Student: How can a helical minibinder grip a site made largely of loops, where greasy side chains lie among charged groups and exposed backbone? The target is an HtaA domain-containing protein from Kocuria.

Target sequence: MNTSRNVVIEWGIRSSFVSYVEALPDGRVQVGDGAQRSEDHAFLFPGILQPTGDIHCTGFVRFGGHRGMLSVMFEDFRIHRNQEVCAHVNGAECCIATLSNGREGPGERLVFEKVTLTDDGAFVLGDIYRPGDPLRPLTIVPRGHPAEFGTERLSKGIYAVP

Starting binder: MSERKRRLFDKYTEQFQRTMKELKEELSEKLAASSSEEERERIIRQLRFLEKLEATYPQRVMAQIEREDRAERQ

Co-folded model of the target and the binder:
């Protein structure tokens, strides 16, 4: 039976934060180490679903602006069985969000419609957002391998790629 | 805290304070010169964002320095 499965985590984090950074004259949003960015401003992180139900991802996203005063890097995302979304944020482990209302979507996707910012997540975002604030839905997409991004048959709904 | 960490903190703080002052001054000048309500709202959002970054800076930079220190010990 299955021991581990390749997945992709699609998550836009918070649209207002991403848009704010992109609107800055010196704003930058950068992905790497296998992470990719979809056309609708979601991020795609390759990962492995363990038999325990935990998911461990690779890839990073980095936000910069205001001459370096804004500098936030998310990397090493993990989704735990208890539905906490954690990552290293600027190198420090932080459980950023909790997931709720998981449902099956097209193509065996698991979609979490309710994603909620934690106290720690709010702090790493500079307390611009409050604990409990809603974040973008998070989708777990099954794959045969860590994804070659820019692909193909993602659902038309939440994260369609042109 | 080690002498290296103290020196990094002081250096980063000095650079941060100078840059923050310059950014706030530039945005304040743009706000005063703005004739568009939409532009004024954008500038006010930026000033509020900078204020929050300033308020949390000591904790954020200390977390960064501590992370670097732990990585070196491993």
């Amino acid at each position: 039976m299955n021991t581990s499965r390749n997945v992709v985590i699609e998550w836009g984090i918070r649209s207002s934060f991403v848009s704010y950074v992109e609107a800055l004259p010196d704003g930058r949003v950068q992905v790497g180490d296998g992470a990719q960015r979809s056309e609708d401003h979601a991020f795609l992180f390759p990962g492995i679903l363990q038999p325990t139900g935990d998911i461990h991802c690779t890839g990073f996203v980095r936000f910069g602006g205001h001459r370096g005063m804004l500098s936030v890097m998310f990397e090493d995302f993990r989704i735990h069985r208890n539905q906490e979304v954690c990552a290293h944020v600027n190198g420090a482990e932080c459980c950023i969000a909790t997931l709720s209302n998981g449902r099956e979507g097209p193509g065996e996707r698991l979609v979490f419609e309710k994603v909620t910012l934690t106290d720690d997540g709010a702090f790493v975002l500079g307390d611009i957002y409050r604990p409990g604030d809603p974040l973008r839905p998070l989708t777990i997409v099954p794959r045969g391998h860590p994804a070659e991004f820019g692909t193909e048959r993602l659902s038309k709904g939440i994260y369609a790629v042109p | 805290m080690s002498e290296r960490k103290r020196r990094l903190f002081d250096k980063y703080t000095e650079q941060f304070q100078r840059t923050m002052k310059e950014l706030k001054e530039e945005l304040s000048e743009k706000l005063a010169a703005s004739s568009s309500e939409e532009e004024r709202e954008r500038i006010i959002r930026q000033l509020r964002f900078l204020e929050k970054l300033e308020a949390t800076y000591p904790q954020r930079v200390m977390a960064q320095i501590e992370r670097e220190d732990r990585a070196e010990r491993q």

Tutor: It has to cover the nonpolar surface without stranding polar groups. The structures and effects here all come from computer prediction, and none is confirmed by experiment.

Student: What does Leu53Phe + Arg60His do in the binder's second helix?

Tutor: It ranks far lower than the start. Leu53 rests against target Met69, and Arg60 grazes target Met69 and Phe123. The candidate has no reliable docking arrangement, so crowding and lost charge are only possible explanations.

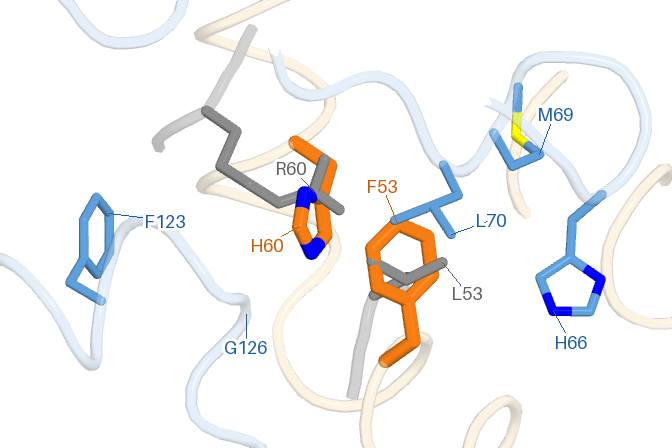
Leu53Phe + Arg60His near target Met69 and Phe123, with old side chains gray, new ones orange and target residues blue. These views use one predicted model apiece and draw its polar contacts as dashes; the text goes by what most predictions agree on, which may be fewer bonds.

Student: And Leu23Met, in the first helix?

Tutor: It is computed to be unfavorable. Both side chains lie against target His66 and Arg67, and binder Arg60 even gains a hydrogen bond to the target backbone, so the contacts don't explain the decline.

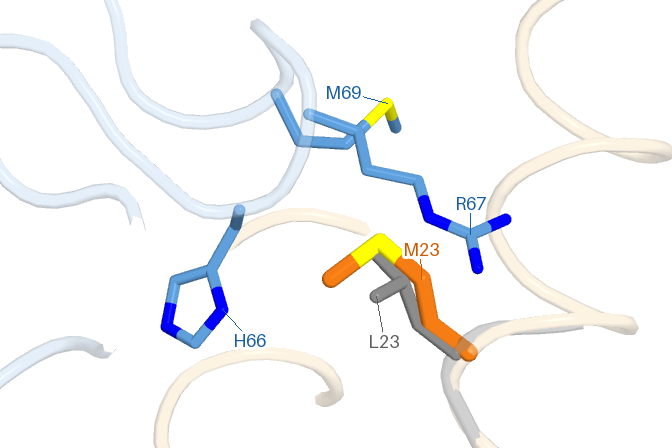
Leu23Met beside target His66, Arg67 and Met69.

Student: What about Arg42Gln + Gln59Arg?

Tutor: That pair comes out ahead in the prediction and becomes the best design so far. In the second helix, position 42 makes no lasting contact either way, while Arg59 leans on target Phe123 as glutamine does. Neither substitution can be credited alone.

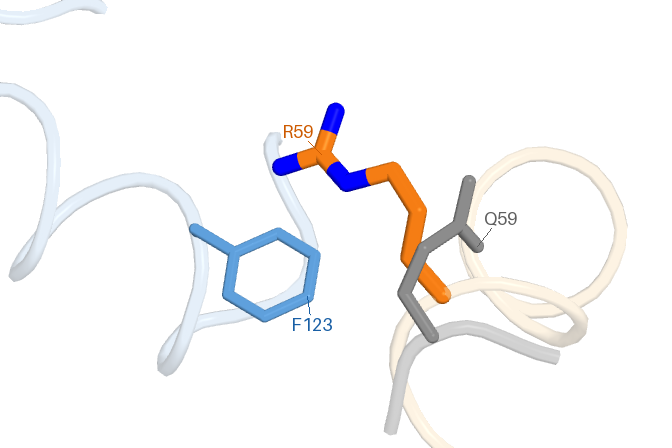
Gln59Arg beside target Phe123.

Student: On that background, how does Gln46Asn + Leu50Glu fare?

Tutor: It underperforms badly in silico. Gln46 fits against target Tyr20, Leu24 and His66, and Leu50 also meets that histidine. The candidate cannot be placed with confidence. A shorter amide may fall short of this patch, or a carboxylate may be costly to bury.

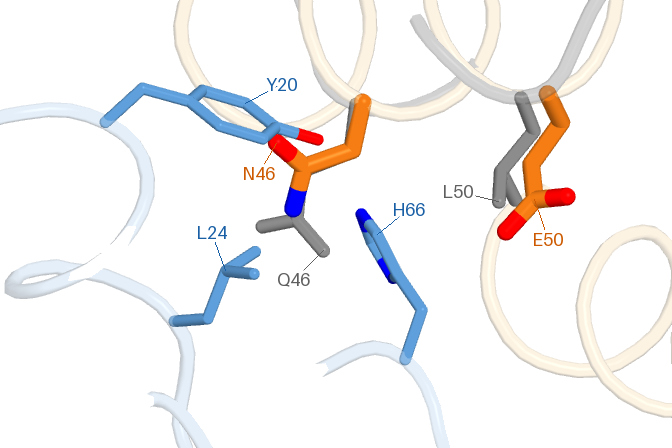
Gln46Asn + Leu50Glu laid onto the earlier design's pose, with target Tyr20, Leu24 and His66.

Student: What happens with Phe49Asp?

Tutor: It is predicted to be strongly deleterious. The ring nestles among target Tyr20, His66, Leu70 and Ile128, and with aspartate no convincing complex emerges. A small charged group probably leaves this mostly hydrophobic pocket unfilled and resists shedding its water.

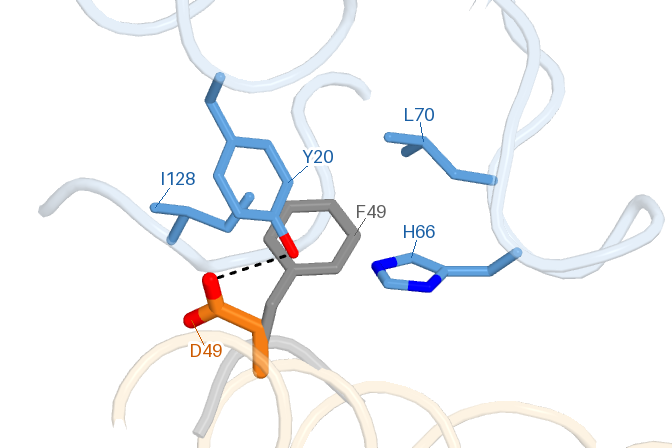
Phe49Asp among target Tyr20, His66, Leu70 and Ile128.

Student: And Glu22Gln + Arg59Ser?

Tutor: This candidate ranks lower. Glu22 forms a salt bridge with target Arg67, which neutral glutamine hardly reaches. Ser59 still touches target Phe123, but lacks arginine's length and charge. Either loss could matter.

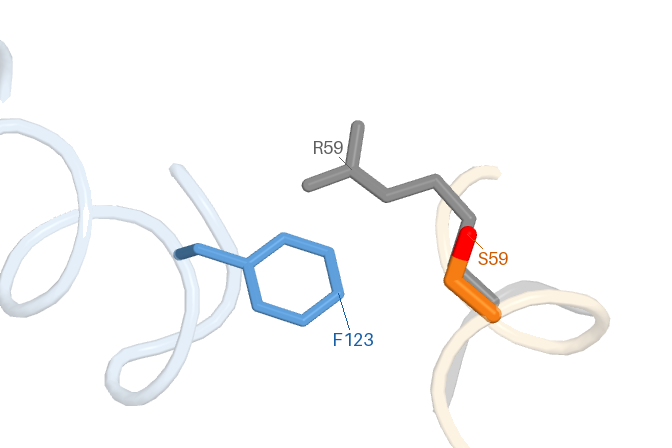
Arg59Ser beside target Phe123.

Student: How about Glu26Gln + Arg59Asn?

Tutor: It comes out behind in the prediction. Position 26 gives up its salt bridge to target Arg67, and both Asn59 and the neighboring Arg60 lose their hold on target Phe123. With both helices affected, the blame can't be divided.

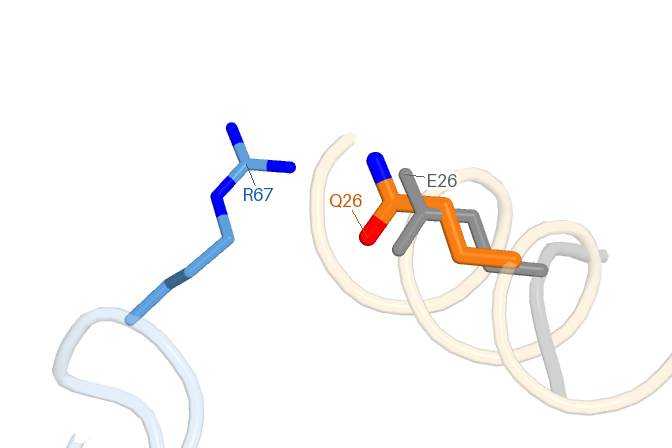
Glu26Gln beside target Arg67.

Student: What does Phe16Leu + Arg60Glu do?

Tutor: It is computed to be highly unfavorable. Phe16 covers target Met69 and Arg60 lies on target Phe123, whereas the candidate finds no dependable position. Losing the ring may matter, as may putting a negative charge near the target's Asp127.

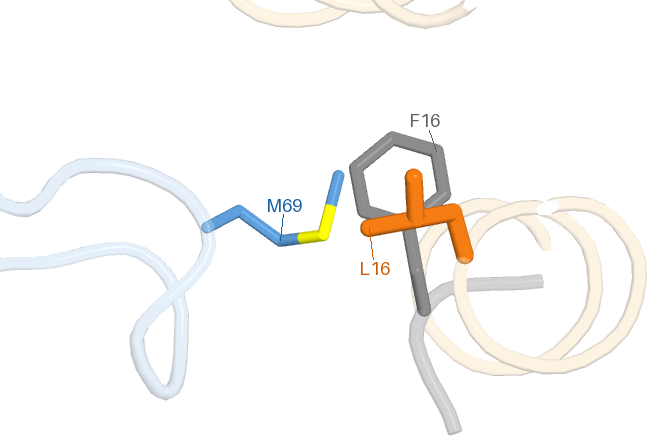
Phe16Leu beside target Met69.

Student: And Met20Tyr?

Tutor: It outperforms the best design so far in silico and is kept. Binder Met20 has no persistent contact, but tyrosine reaches from the first helix to target Met69. Aromatic rings pair well with methionine's polarizable sulfur, which may explain the gain.

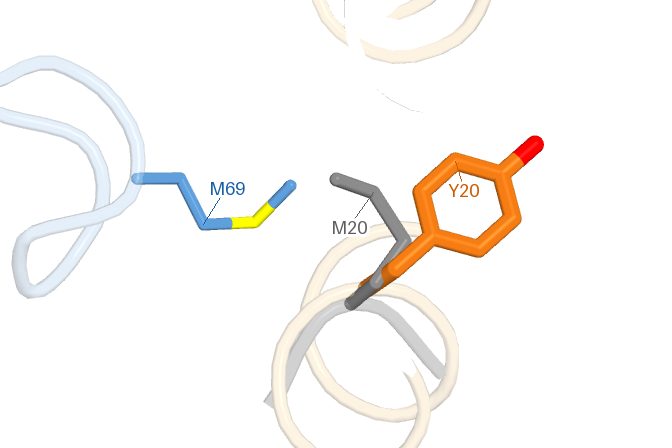
Met20Tyr beside target Met69.

Student: What about Arg70Leu, near the end of the second helix?

Tutor: It is predicted to be neutral, and Arg70 stays. Arginine only brushes target Gly91 and leucine has no regular partner, so little seems to be at stake.

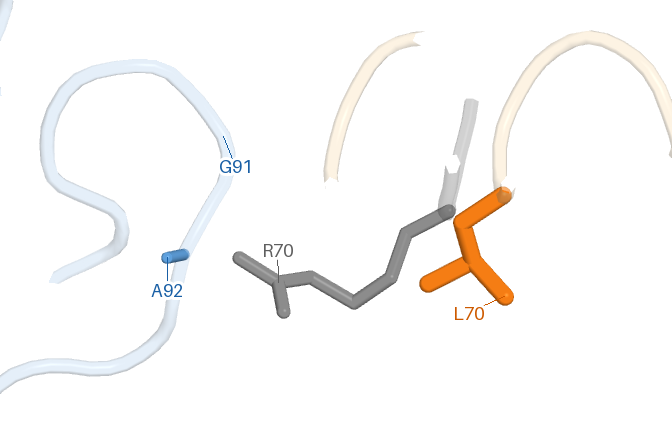
Arg70Leu near target Gly91 and Ala92.

Student: How does Thr56Asn fare?

Tutor: It ranks higher and is carried forward. Threonine scarcely meets target Asp127, while asparagine's amide, reaching farther, hydrogen-bonds to it. Binder Leu53 also settles against target Gly126, and Arg59 gains a salt bridge to target Asp120. The helix may sit better along this whole stretch.

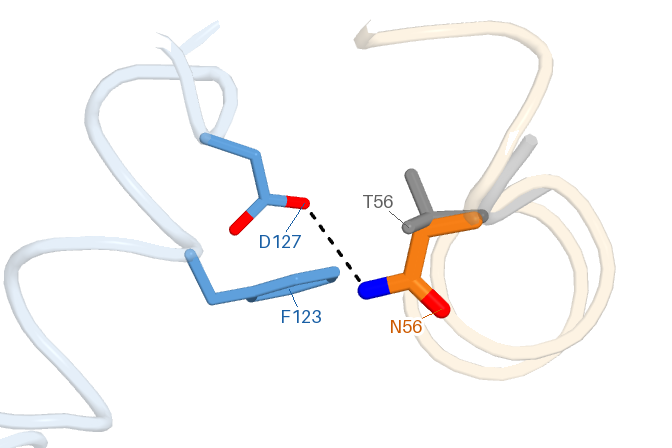
Thr56Asn near target Phe123 and Asp127.

Student: And Glu22Tyr + Arg45Trp?

Tutor: The pair underperforms in silico. Glu22 by now only skims target Arg67, whereas tyrosine lies against it and hydrogen-bonds to it. Position 45 trades a faint touch on target Tyr20 for contact with Ile128. Binder Arg48 and Lys52 gain contacts too, so the decline goes unexplained.

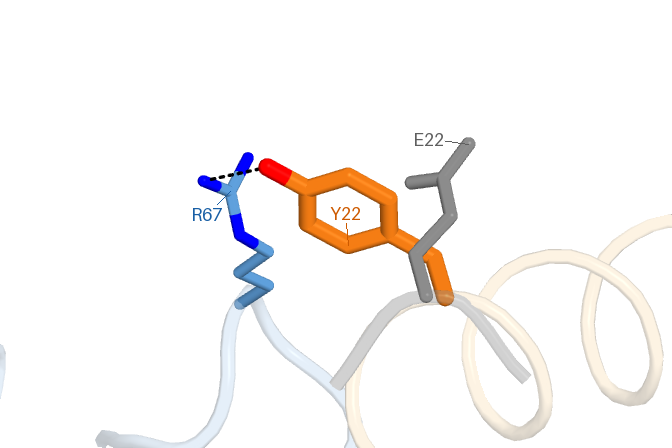
Glu22Tyr beside target Arg67.

Student: What does Arg60Met do?

Tutor: It comes out far behind in the prediction. At this stage Arg60 hydrogen-bonds to the backbone of target Phe123, lies against Phe123 and Gly126, and forms a salt bridge with Asp127. Methionine keeps only the Gly126 contact. Binder Phe49 and Leu53 also lose that glycine, and Arg59 switches from target Asp120 to Asp127. A new hydrogen bond from Asn56 to the target backbone evidently can't compensate. This single substitution suggests that arginine's charged, hydrogen-bonding tip matters, which also fits the histidine and glutamate candidates.

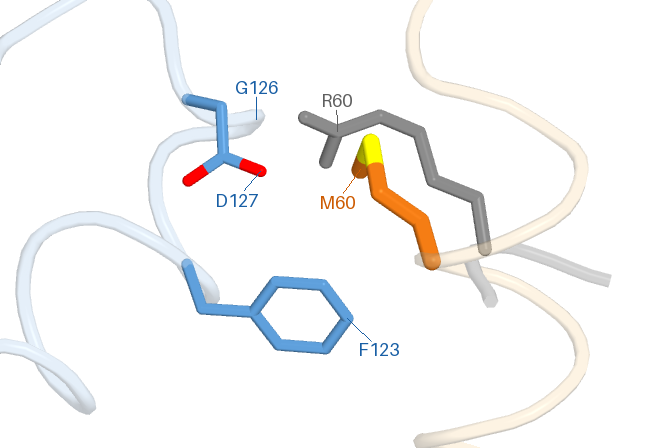
Arg60Met with target Phe123, Gly126 and Asp127.

Student: And Thr19Gln?

Tutor: It is predicted to be deleterious. Either residue touches target Met69, but binder Tyr20 loses that methionine, and Phe49 and Leu53 lose target Gly126. The longer side chain may nudge the helices out of place.

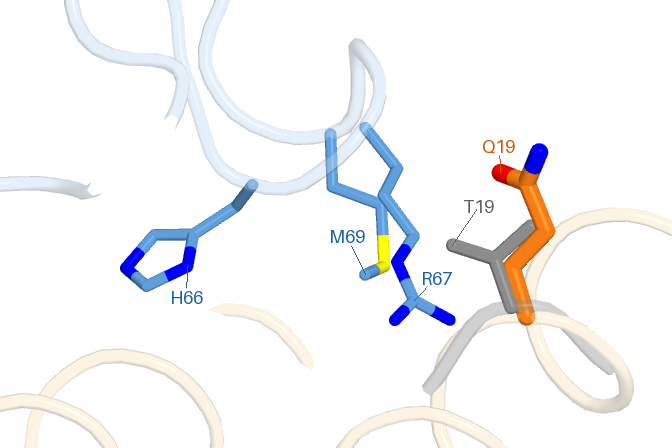
Thr19Gln near target His66, Arg67 and Met69.

Student: What about Ile43Leu?

Tutor: It ranks about level and is not adopted. Neither isomer makes sustained contact with the target from this spot in the second helix.

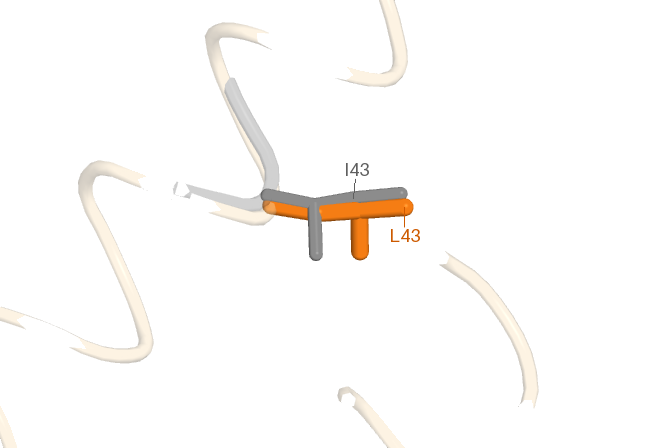
Ile43Leu, with no target residue close enough to draw.

Student: How does Phe49Tyr + Ile65Val fare?

Tutor: It is computed to be favorable, and both substitutions are kept. Tyr49 retains the ring's contacts with target Tyr20, His66, Leu70, Gly126 and Ile128, and adds a hydrogen bond to the backbone of Leu125. Binder Lys52 also picks up target Asp127. Position 65 has no stable contact before or after, so the new hydroxyl is a plausible cause, though no candidate isolates it.

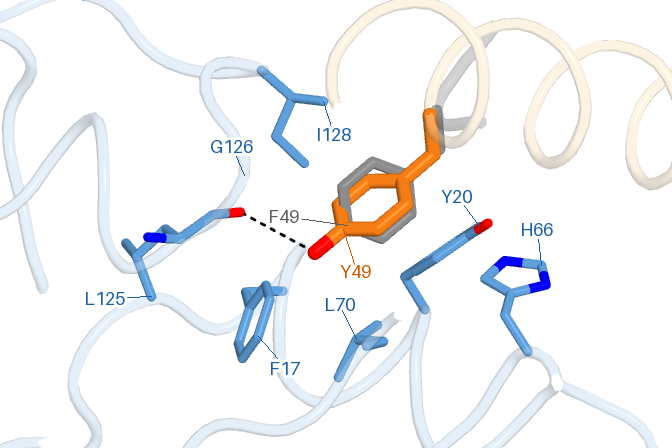
Phe49Tyr among target Tyr20, His66, Leu70, Leu125, Gly126 and Ile128.

Student: Which design is best overall?

Tutor: That one, which ranks far higher than the start and has a confidently predicted interface. It carries Met20Tyr + Arg42Gln + Phe49Tyr + Thr56Asn + Gln59Arg + Ile65Val.

Final binder: MSERKRRLFDKYTEQFQRTYKELKEELSEKLAASSSEEEREQIIRQLRYLEKLEANYPRRVMAQVEREDRAERQ

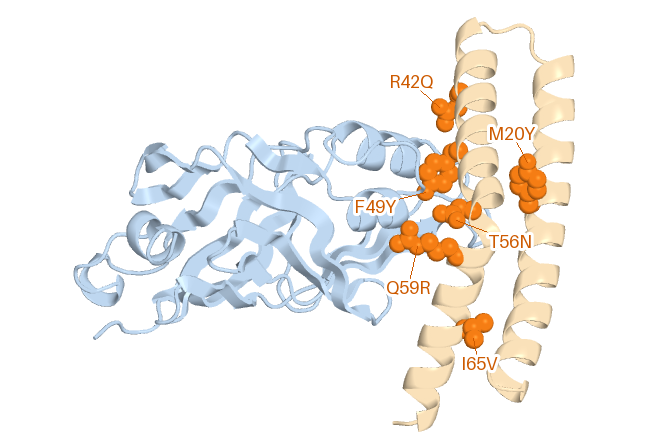
The whole final complex, with the target pale blue, the binder pale orange and side chains that differ from the start as orange spheres.

Student: So what does this target want from a binder?

Tutor: The predictions favor an aromatic ring at binder position 49, in the pocket lined by target Tyr20, His66, Leu70 and Ile128, with tyrosine also able to reach the backbone. Along the target's stretch from Asp120 to Asp127, they favor hydrogen-bond donors and positive charge: Arg60 most clearly, Asn56 too, and probably Arg59. Target Met69 is best surrounded by binder Phe16, Tyr20, Leu50 and Leu53, with compact Thr19 alongside. Near target His66 and Arg67, they favor Leu23 and, on the weaker evidence of paired substitutions, Gln46 and glutamates at 22 and 26.

They argue against acidic residues at 49, and possibly at 50 and 60, against stripping the charge from Arg60, and against longer side chains at 19 and 23. Extra contacts alone are no guarantee of a better prediction.